# Side-chain recognition between an antibody Fv and Cyclin-J

The target was the cyclin N-terminal domain of human Cyclin-J: DIHQALRYKELKLPSYKGQSPQLSLRRYFADLIAIVSNRFTLCPSARHLAVYLLDLFMDRYDISIQQLHLVALSCLLLASKFEEKEDSVPKLEQLNSLGCMTNMNLVLTKQNLLHMELLLLETFQWNLC

The starting Fv, numbered sequentially along its heavy (HC) and light (LC) chains, was: VH: QVQLQQSGPRLVRPSQTLSLTCAISGDSITNNDYAWSWIRQSPSRGLEWLGRTYYQRSWSNEYAVSVKSRITVNPDTSRNQFTLQLNSVTPEDTALYYCARDLNGPFTPAFDYWGQGTLVTVSS VL: QSALTQPASVSGSPGQSITISCTGTSSDVGRNSAITWYQQHPDKAPKVLLYYDRRRISGVSSRFSGSKSGNTASLTISGLQAEDQADYHCSSRGSSDSAVFGGGTKLTVL

In silico complex, binder last:
């Protein structure tokens, strides 16, 4: 089941050791996830799961730097839904008000989030097979 | 239902500007979920993306490198439509032109609705 | 030249399965790029079938399936039918969130 799979992967998170220009981007977005998770007082397990989901996505897909902001925040939202009480899950409007989003004129829509969640869950399920 | 309806002249002389319009029904050109693209198709080059416009807090445009110096894509929110202008055309710009809606997110490109197509001939 | 290479034509008989390939000319385009597949009947606009390599658009028959290995994506059509006769195009992300299309494959149903 997908919920068990995500929990299992959280507990067994591997470290990434490759060297590439994309690795610098992963550090930037991992830091973004950490900063945002601290702002919303999310637990460490939500933050770690979000970074893991981001790593899975970036291993399979090459997206522009601006669009990776949408991906990273989607990973954080999905992870928080698994690791937090519903009241503690950040709202989409709160994420869209972040400085990085407004400065780049980016909006994470409900449709973007839906597509991202489905893609991440399918990708996560694939890695378990 | 979302529909994209194209209009514009089918014959353009060399060195003039090719101008096409795409009217949107069933959706708004300012819908944050989508971008609005122009794509052309010819026997020699197949399908070729030209550029797009989209609205997120403000208007943004992206253009294919091959036409970037000659292309403009303009939204018109009052008419819920967008236009293609391609300057200084040559016979090599002869093609079947489409407008299309594309997902405006990390999952692009996926063009889920297309206009009917307009065959534009560039000839003396 | 297109950054995505497809065979010019394929053919099959009704009821058979056929596969159309789409190969990137660089590892970044093929391996790390999501592939979208389109069907185009004569004198019609392309119609999206699959995106993200294998996700079907609502309403598309399960006879259409996608896969990707390395820098090559594949569209498989099972239970081939006469109406499947069409051109098939693949696309992926290009620079600056643009699109890159393959050259297209003409499928003939015998």
């Amino acid at each position: 089941d997908i919920h068990q799979a995500l929990r299992y992967k959280e507990l067994k998170l591997p470290s990434y050791k490759g060297q590439s220009p994309q690795l610098s981007l992963r550090r930037y977005f991992a830091d973004l996830i950490a900063i945002v998770s601290n702002r919303f007082t999310l637990c460490p397990s939500a933050r770690h799961l979000a970074v893991y989901l981001l790593d899975l996505f970036m291993d399979r897909y090459d997206i522009s730097i601006q669009q990776l902001h949408l991906v990273a925040l989607s990973c954080l939202l999905l992870a928080s839904k698994f690791e937090e009480k519903e009241d503690s899950v950040p709202k989409l409007e709160q994420l869209n008000s972040l400085g990085c989003m407004t400065n780049m004129n980016l909006v994470l829509t409900k449709q973007n989030l839906l597509h991202m969640e489905l893609l991440l869950l399918e990708t996560f399920q694939w890695n378990l097979c | 239902q979302v529909q994209l309806q194209q209009s514009g002249p089918r014959l353009v002389r060399p060195s003039q500007t090719l101008s096409l319009t795409c009217a949107i029904s069933g959706d708004s050109i300012t819908n944050n979920d989508y971008a609005w693209s122009w794509i052309r198709q010819s026997p020699s080059r197949g399908l070729e993306w030209l550029g797009r416009t989209y609205y997120q807090r403000s208007w943004s445009n992206e253009y294919a490198v091959s036409v970037k110096s000659r292309i403009t894509v303009n939204p018109d929110t009052s008419r819920n439509q967008f236009t293609l202008q391609l300057n200084s055309v040559t016979p090599e710009d002869t093609a079947l032109y489409y407008c299309a809606r594309d997902l405006n997110g990390p999952f692009t490109p996926a063009f889920d609705y297309w206009g009917q197509g307009t065959l534009v001939t560039v000839s003396s | 030249q297109s950054a995505l290479t497809q065979p010019a034509s394929v053919s099959g008989s009704p009821g058979q399965s056929i596969t159309i390939s789409c190969t990137g000319t660089s590892s970044d385009v093929g391996r790390n790029s999501a592939i979208t597949w389109y069907q185009q009947h004569p004198d019609k606009a392309p119609k999206v079938l699959l995106y993200y390599d294998r996700r079907r658009i609502s309403g598309v028959s399960s006879r259409f399936s996608g896969s990707k290995s390395g820098n090559t994506a594949s569209l498989t059509i099972s239970g081939l039918q006469a109406e499947d006769q069409a051109d098939y195009h693949c696309s992926s992300r290009g620079s600056s969130d643009s699109a890159v299309f393959g050259g297209g494959t003409k499928l003939t149903v015998l």

Every structure was a computed prediction, and every effect came from comparing such predictions rather than from measurement.

## The light-chain loops

The edit LC R93Y left the modelled interface about as good as in the starting design, which remained the template. LC Arg93, in CDR-L3, had hydrogen-bonded to the backbone of target Asp62, whereas the tyrosine found no steady partner. New contacts elsewhere, including a salt bridge from LC Arg31 to target Asp59, may have offset the loss.

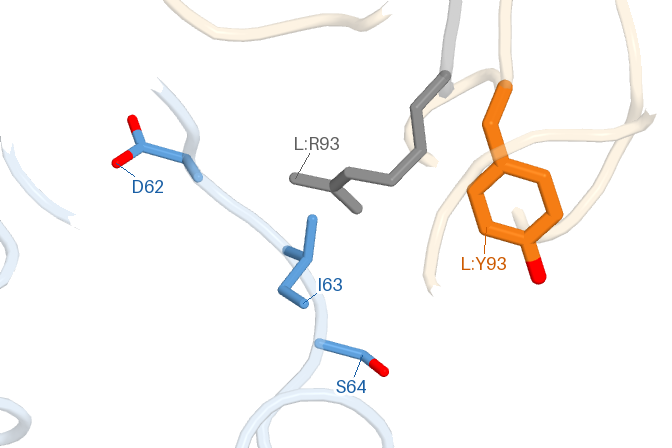
LC R93Y, with the old side chain in gray, the new one in orange, and target Asp62, Ile63 and Ser64 in blue. Throughout, dashed lines are the polar contacts of just the one model drawn; some don't hold up in repeat predictions, and the text doesn't count them.

LC D53Y, in CDR-L2, made no appreciable difference and was not kept. The aspartate had only grazed target Arg60 and Tyr61, while the tyrosine hydrogen-bonded to target Glu122. LC Tyr51 meanwhile lost its hold on target His115, so one contact appeared to have been traded for another.

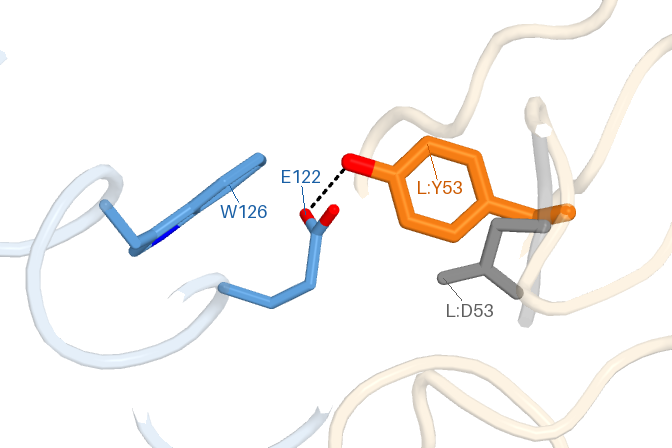
LC D53Y beside target Glu122 and Trp126, with the old binder laid onto the new pose.

## CDR-H3 and the hydrophobic patch

With HC G105P and P106I together, the modelled interface held level and the template stayed. Both new residues hydrogen-bonded through their backbones to target Gln67. The isoleucine kept the former proline's packing on target Gln67 and Leu70 but exchanged Val71 for Asn112. Elsewhere, LC Tyr51 again parted from target His115.

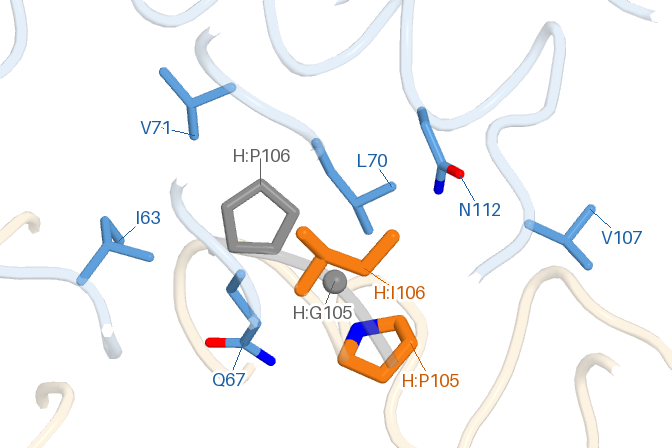
HC G105P and P106I among target Ile63, Gln67, Leu70, Val71, Val107 and Asn112.

HC F107L improved the modelled interface, and this mutant became the template. The phenylalanine had rested on target Phe57, Met116 and Leu119; leucine kept Phe57 and met Tyr61 and Ile63 in place of the other two. A smaller, flexible hydrocarbon probably fitted this nonpolar patch better than a rigid ring. LC Arg54, which had started near the like charge of target Arg60, also gained a salt bridge to target Glu122.

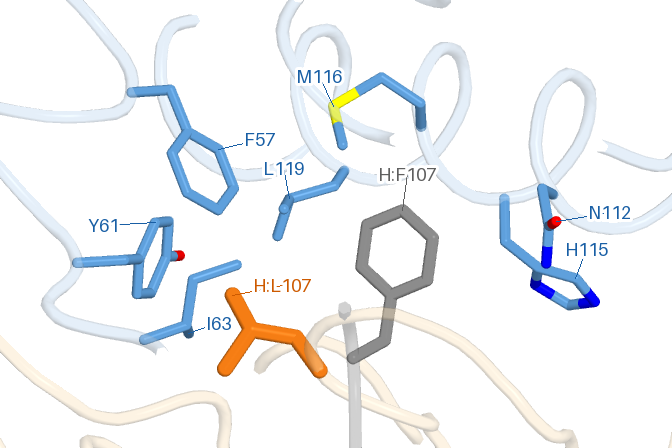
HC F107L among target residues including Phe57, Tyr61, Ile63, Met116 and Leu119.

The HC P109G mutant was on a par with the template and was set aside. Glycine gave up the proline's packing on target His115, and HC Leu103 lost contact with that residue too. New packing by LC Arg54 on target Glu122 and Trp126 may have compensated.

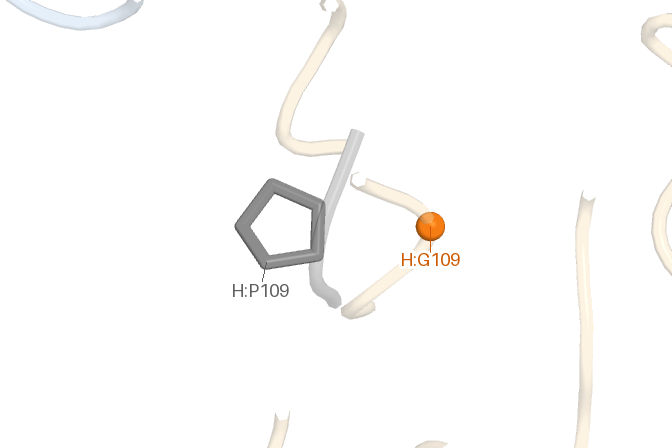
HC P109G, with the old binder laid onto the new pose and no target residue near enough to draw.

With HC L107V the modelled interface deteriorated, so leucine stayed. Valine retained target Phe57, Tyr61 and Ile63 and even added Leu119, so its own contacts did not explain the result. The cost may have been indirect, since HC Pro106 left target Leu70 and LC Arg55 lost its salt bridge to target Glu122.

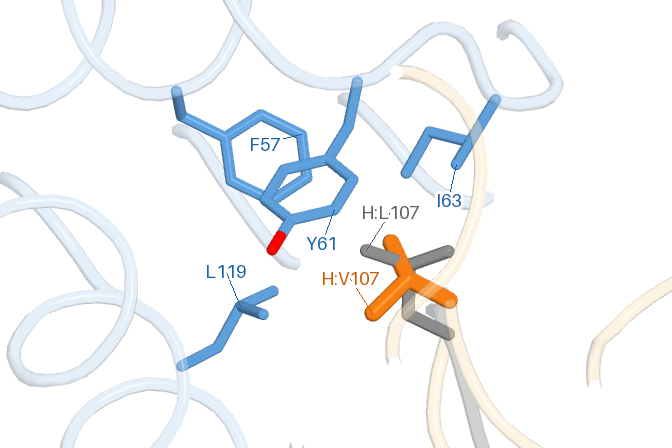
HC L107V against target Phe57, Tyr61, Ile63 and Leu119.

## CDR-L1 and the neighbouring CDR-H3 tip

LC R31T caused the modelled interface to deteriorate and was dropped. The arginine had hydrogen-bonded to the backbone of target Met58 and Asp59, and had both packed against and bonded to target Arg60. Threonine merely brushed that last residue, and was probably too short to reach the backbone carbonyls. HC Leu107 also lost its packing on target Phe57.

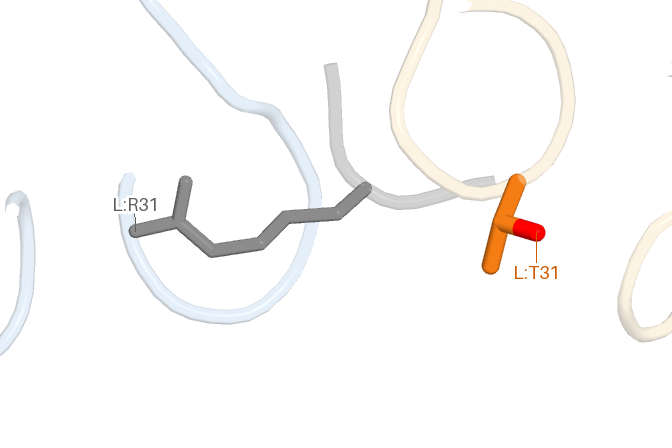
LC R31T, with the old binder superposed on the new pose and no target residue within drawing range.

Made alone, HC P106I improved the modelled interface and was carried forward. Proline had lain against target Gln67, Leu70 and Val71, whereas isoleucine covered Leu70, Val71, Asn112 and Met116. Its larger, branched side chain plausibly filled more of the space between these helical residues. The same edit had brought no gain earlier, when HC position 105 was proline and 107 was phenylalanine, so its value seemed to depend on its neighbours.

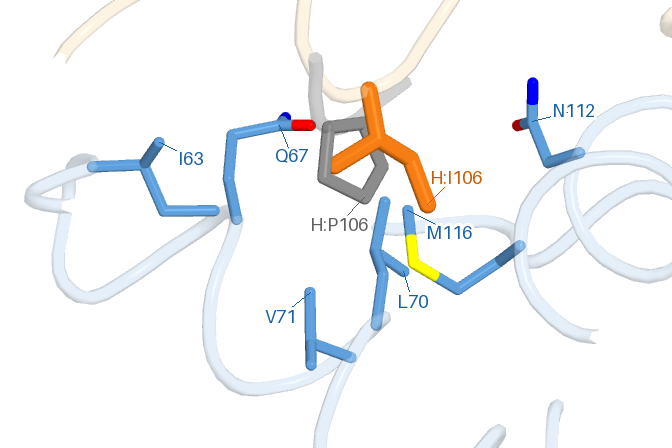
HC P106I among target Ile63, Gln67, Leu70, Val71, Asn112 and Met116.

When HC S58G was combined with LC R31S, the modelled interface deteriorated, and neither edit was kept. Glycine removed a hydrogen bond to target Asn105. In this template LC Arg31 had bonded to the backbone of target Met58, Asp59 and Asp62 and formed a salt bridge with Asp62; serine preserved none of this. The result echoed LC R31T, although the cost could not be divided between the two edits.

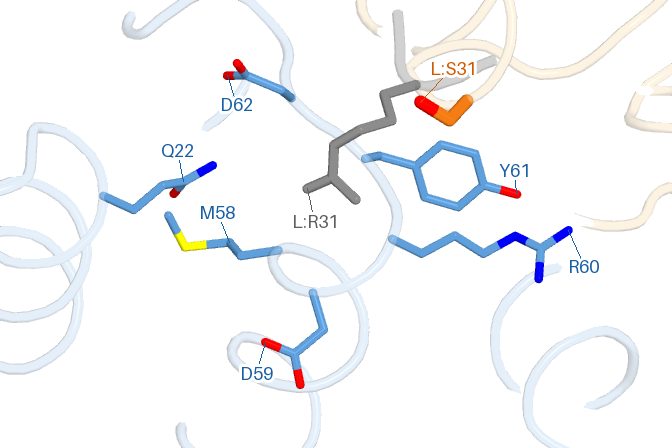
LC R31S beside target Gln22 and the stretch from Met58 to Asp62.

HC L107V with LC I57P left the modelled interface essentially unchanged, and the template stood. Valine touched target Phe57 and Tyr61 just as leucine had, and LC position 57 made no lasting contact before or after. Valine's earlier penalty was not evident here, perhaps because HC Ile106 now sat beside it or because the second edit compensated.

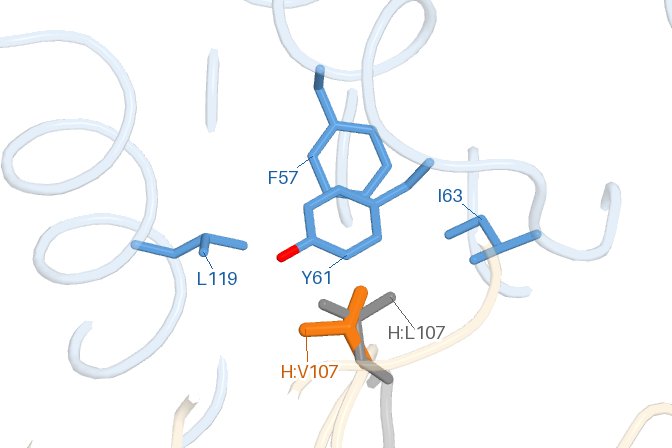
HC L107V beside target Phe57, Tyr61, Ile63 and Leu119.

## The polar rim

The modelled interface deteriorated in the LC R54Y mutant, which was discarded. Tyrosine still hydrogen-bonded to target Glu122 and packed against it, but a neutral ring could not replace arginine's salt bridge. LC Arg55 lost its own bridge to the same glutamate, and the loss of both charge pairs was a likely cause.

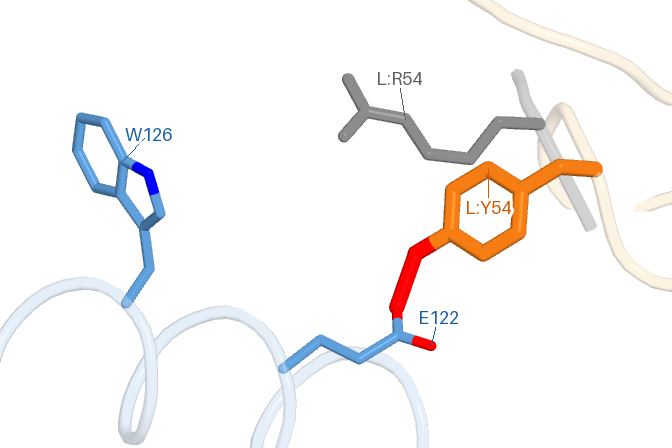
LC R54Y next to target Glu122 and Trp126.

LC R31K had little net effect, and arginine was retained. Lysine gave up the bonds to target Met58 and Asp59 and the salt bridge to Asp62, but kept the backbone pairing with Asp62 and packed on target Tyr61. Set beside threonine and serine, this suggested that a long, positive side chain mattered more than arginine's exact hydrogen bonds.

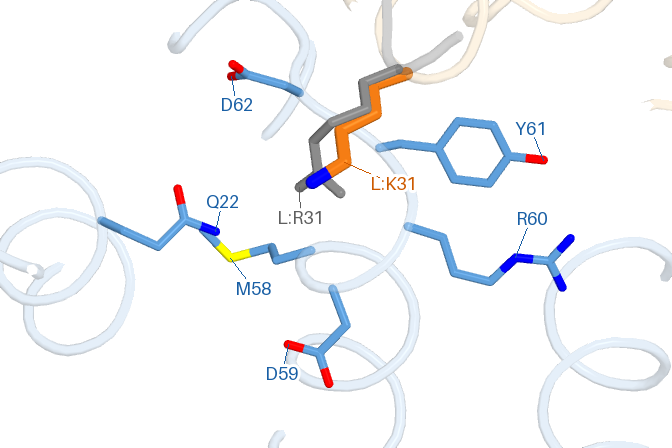
LC R31K with target Gln22, Met58, Asp59, Arg60, Tyr61 and Asp62.

After HC N32T, in CDR-H1, the modelled interface was neither better nor worse, and the edit was not adopted. Asparagine had skimmed target Val107 and Thr109, and threonine skimmed only the latter. An exchange of small polar residues at so marginal a site probably had little to disturb.

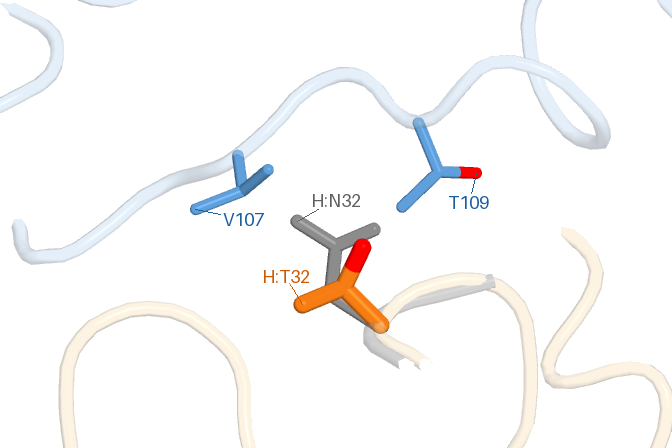
HC N32T near target Val107 and Thr109.

HC Q56H and R57I, both in CDR-H2, made the modelled interface deteriorate and were rejected. The arginine had hydrogen-bonded to the backbone of target Asn96 and Leu106 while lying along Thr102, Asn105 and Val107. Isoleucine, whose side chain cannot donate hydrogen bonds, packed only on target Thr102. Histidine preserved the glutamine's contact with target Val107, and both new residues bonded to target Asn105. These gains apparently fell short of what arginine had supplied, though neither edit was tested alone.

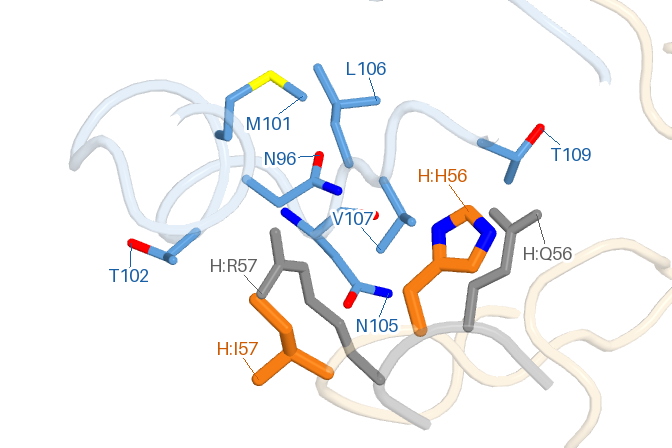
HC Q56H and R57I among target residues including Asn96, Thr102, Asn105, Leu106 and Val107.

The framework edit LC Y51H left the modelled interface much as it was and was not carried forward. Tyrosine had packed against target His115 and hydrogen-bonded to it, whereas the shorter histidine scarcely reached it. That contact therefore seemed dispensable, or was replaced by a new bond from LC Arg55 to the same residue's backbone.

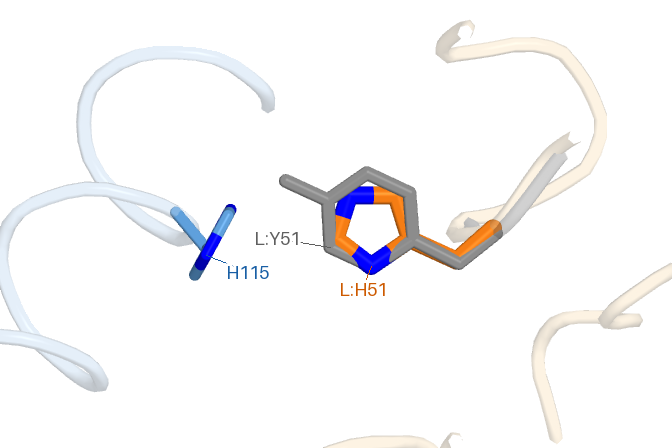
LC Y51H facing target His115.

## The hydrophobic centre and its flanking loops

With HC L107R the modelled interface deteriorated sharply, and the template was kept. Leucine's packing on target Phe57 and Tyr61 gave way to contact with Ile63 and a hydrogen bond to the backbone of Asp62. The binder shifted on the target, and HC Ile106 came away from target Leu70 and Asn112. Burying a charge is costly, and the nonpolar patch probably could not accommodate one.

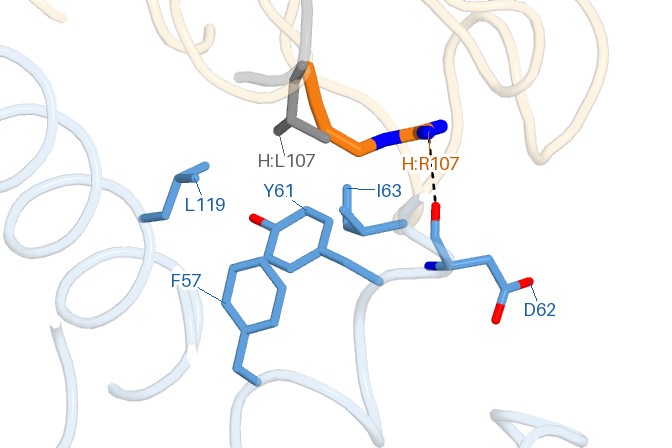
HC L107R among target Phe57, Tyr61, Asp62, Ile63 and Leu119.

A large deterioration followed HC D33Y and Y34L, in CDR-H1, and both were dropped. The aspartate had hydrogen-bonded to the backbone of target Lys110 and Gln111, at the start of a helix, where exposed amide groups typically welcome a carboxylate. Its replacement only packed on target Thr109 and Lys110. HC position 34 had just a glancing contact with target Gln111 either way, which made the lost aspartate the likelier cause, although no mutant isolated it.

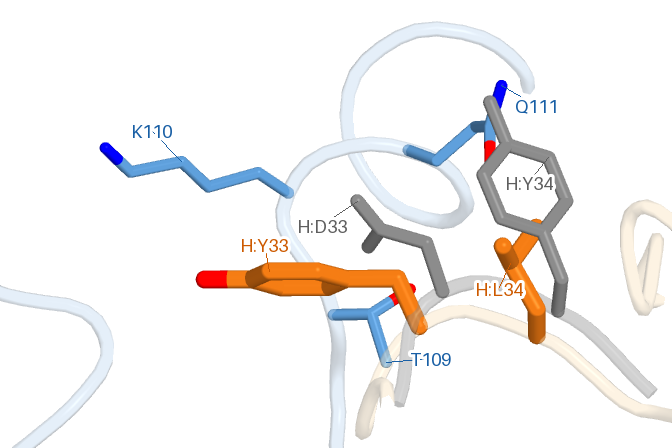
HC D33Y and Y34L beside target Thr109, Lys110 and Gln111.

HC S60R with LC R55I improved the modelled interface slightly, and both entered the template. The serine had made no steady contact, but the longer HC Arg60 reached target Asn105, packing on it and bonding to its backbone. LC Ile55 stayed against target Leu118 and replaced the salt bridge to target Glu122 with packing. Either edit, or both, could have supplied the small gain.

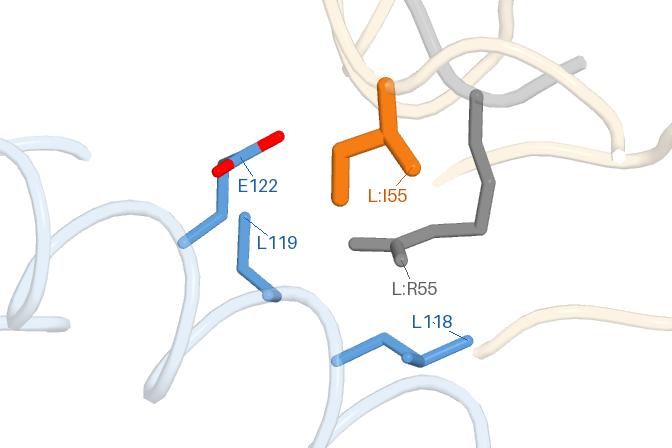
LC R55I against target Leu118, Leu119 and Glu122.

HC G105P together with L107V produced no clear change, and the pair was not adopted. Proline packed on target His115 where glycine had had no steady partner, and valine added target Ile63 to Phe57 and Tyr61. Against these gains, HC Asp33 lost its bond to target Lys110, and LC Arg31 lost those to target Met58 and Asp59.

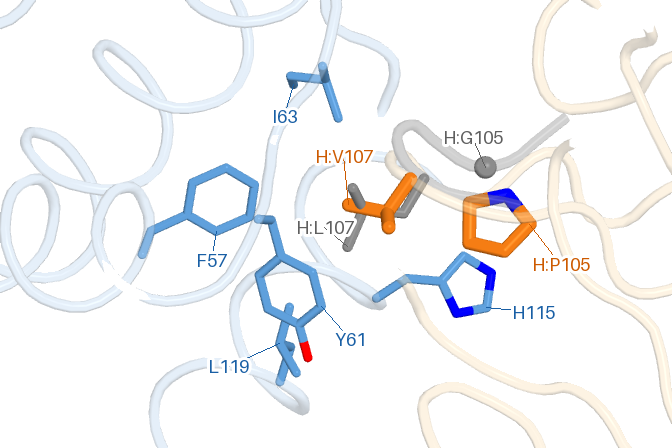
HC G105P and L107V with target Phe57, Tyr61, Ile63, His115 and Leu119.

## The interface as a whole

The best design carried HC S60R, P106I and F107L with LC R55I. Its modelled interface was far better than that of the starting Fv and was predicted with confidence.

Its sequence was: VH: QVQLQQSGPRLVRPSQTLSLTCAISGDSITNNDYAWSWIRQSPSRGLEWLGRTYYQRSWRNEYAVSVKSRITVNPDTSRNQFTLQLNSVTPEDTALYYCARDLNGILTPAFDYWGQGTLVTVSS VL: QSALTQPASVSGSPGQSITISCTGTSSDVGRNSAITWYQQHPDKAPKVLLYYDRIRISGVSSRFSGSKSGNTASLTISGLQAEDQADYHCSSRGSSDSAVFGGGTKLTVL

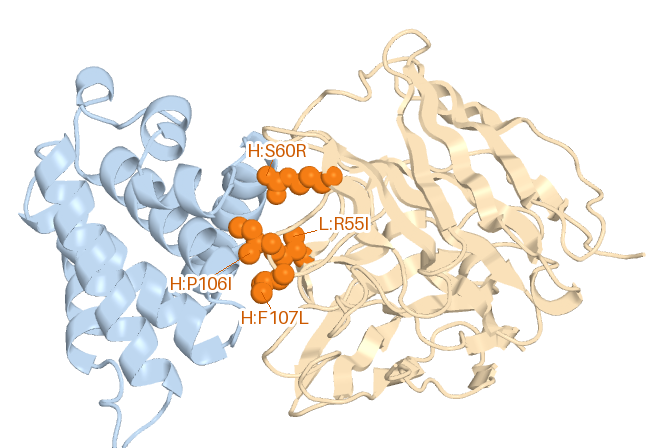
The whole final complex, with the target in pale blue, the binder in pale orange, and side chains that differ from the start as orange spheres.

The predictions favored an aliphatic CDR-H3 tip, with HC Ile106 against target Leu70, Val71 and Asn112, and HC Leu107 against target Phe57 and Tyr61. At HC position 107, phenylalanine fared less well, valine was at best neutral in combination with other edits, and arginine was strongly disfavored.

Around this centre, the models favored charged side chains that could reach the target's backbone: HC Asp33 at target Lys110 and Gln111, HC Arg57 at target Asn96 and Leu106, and possibly HC Arg60 at target Asn105, all inferred from paired edits. LC position 31 called for a long, positive residue, arginine or lysine, near target Asp62. Arginine was preferred to tyrosine at LC position 54, although its salt bridge was not among the final contacts, while LC position 55 accepted a hydrophobic side chain against target Leu118. The changes to avoid, by these predictions, were a charge in the hydrophobic patch, a short side chain at LC position 31, and the exchange of backbone-binding side chains for nonpolar or aromatic bulk.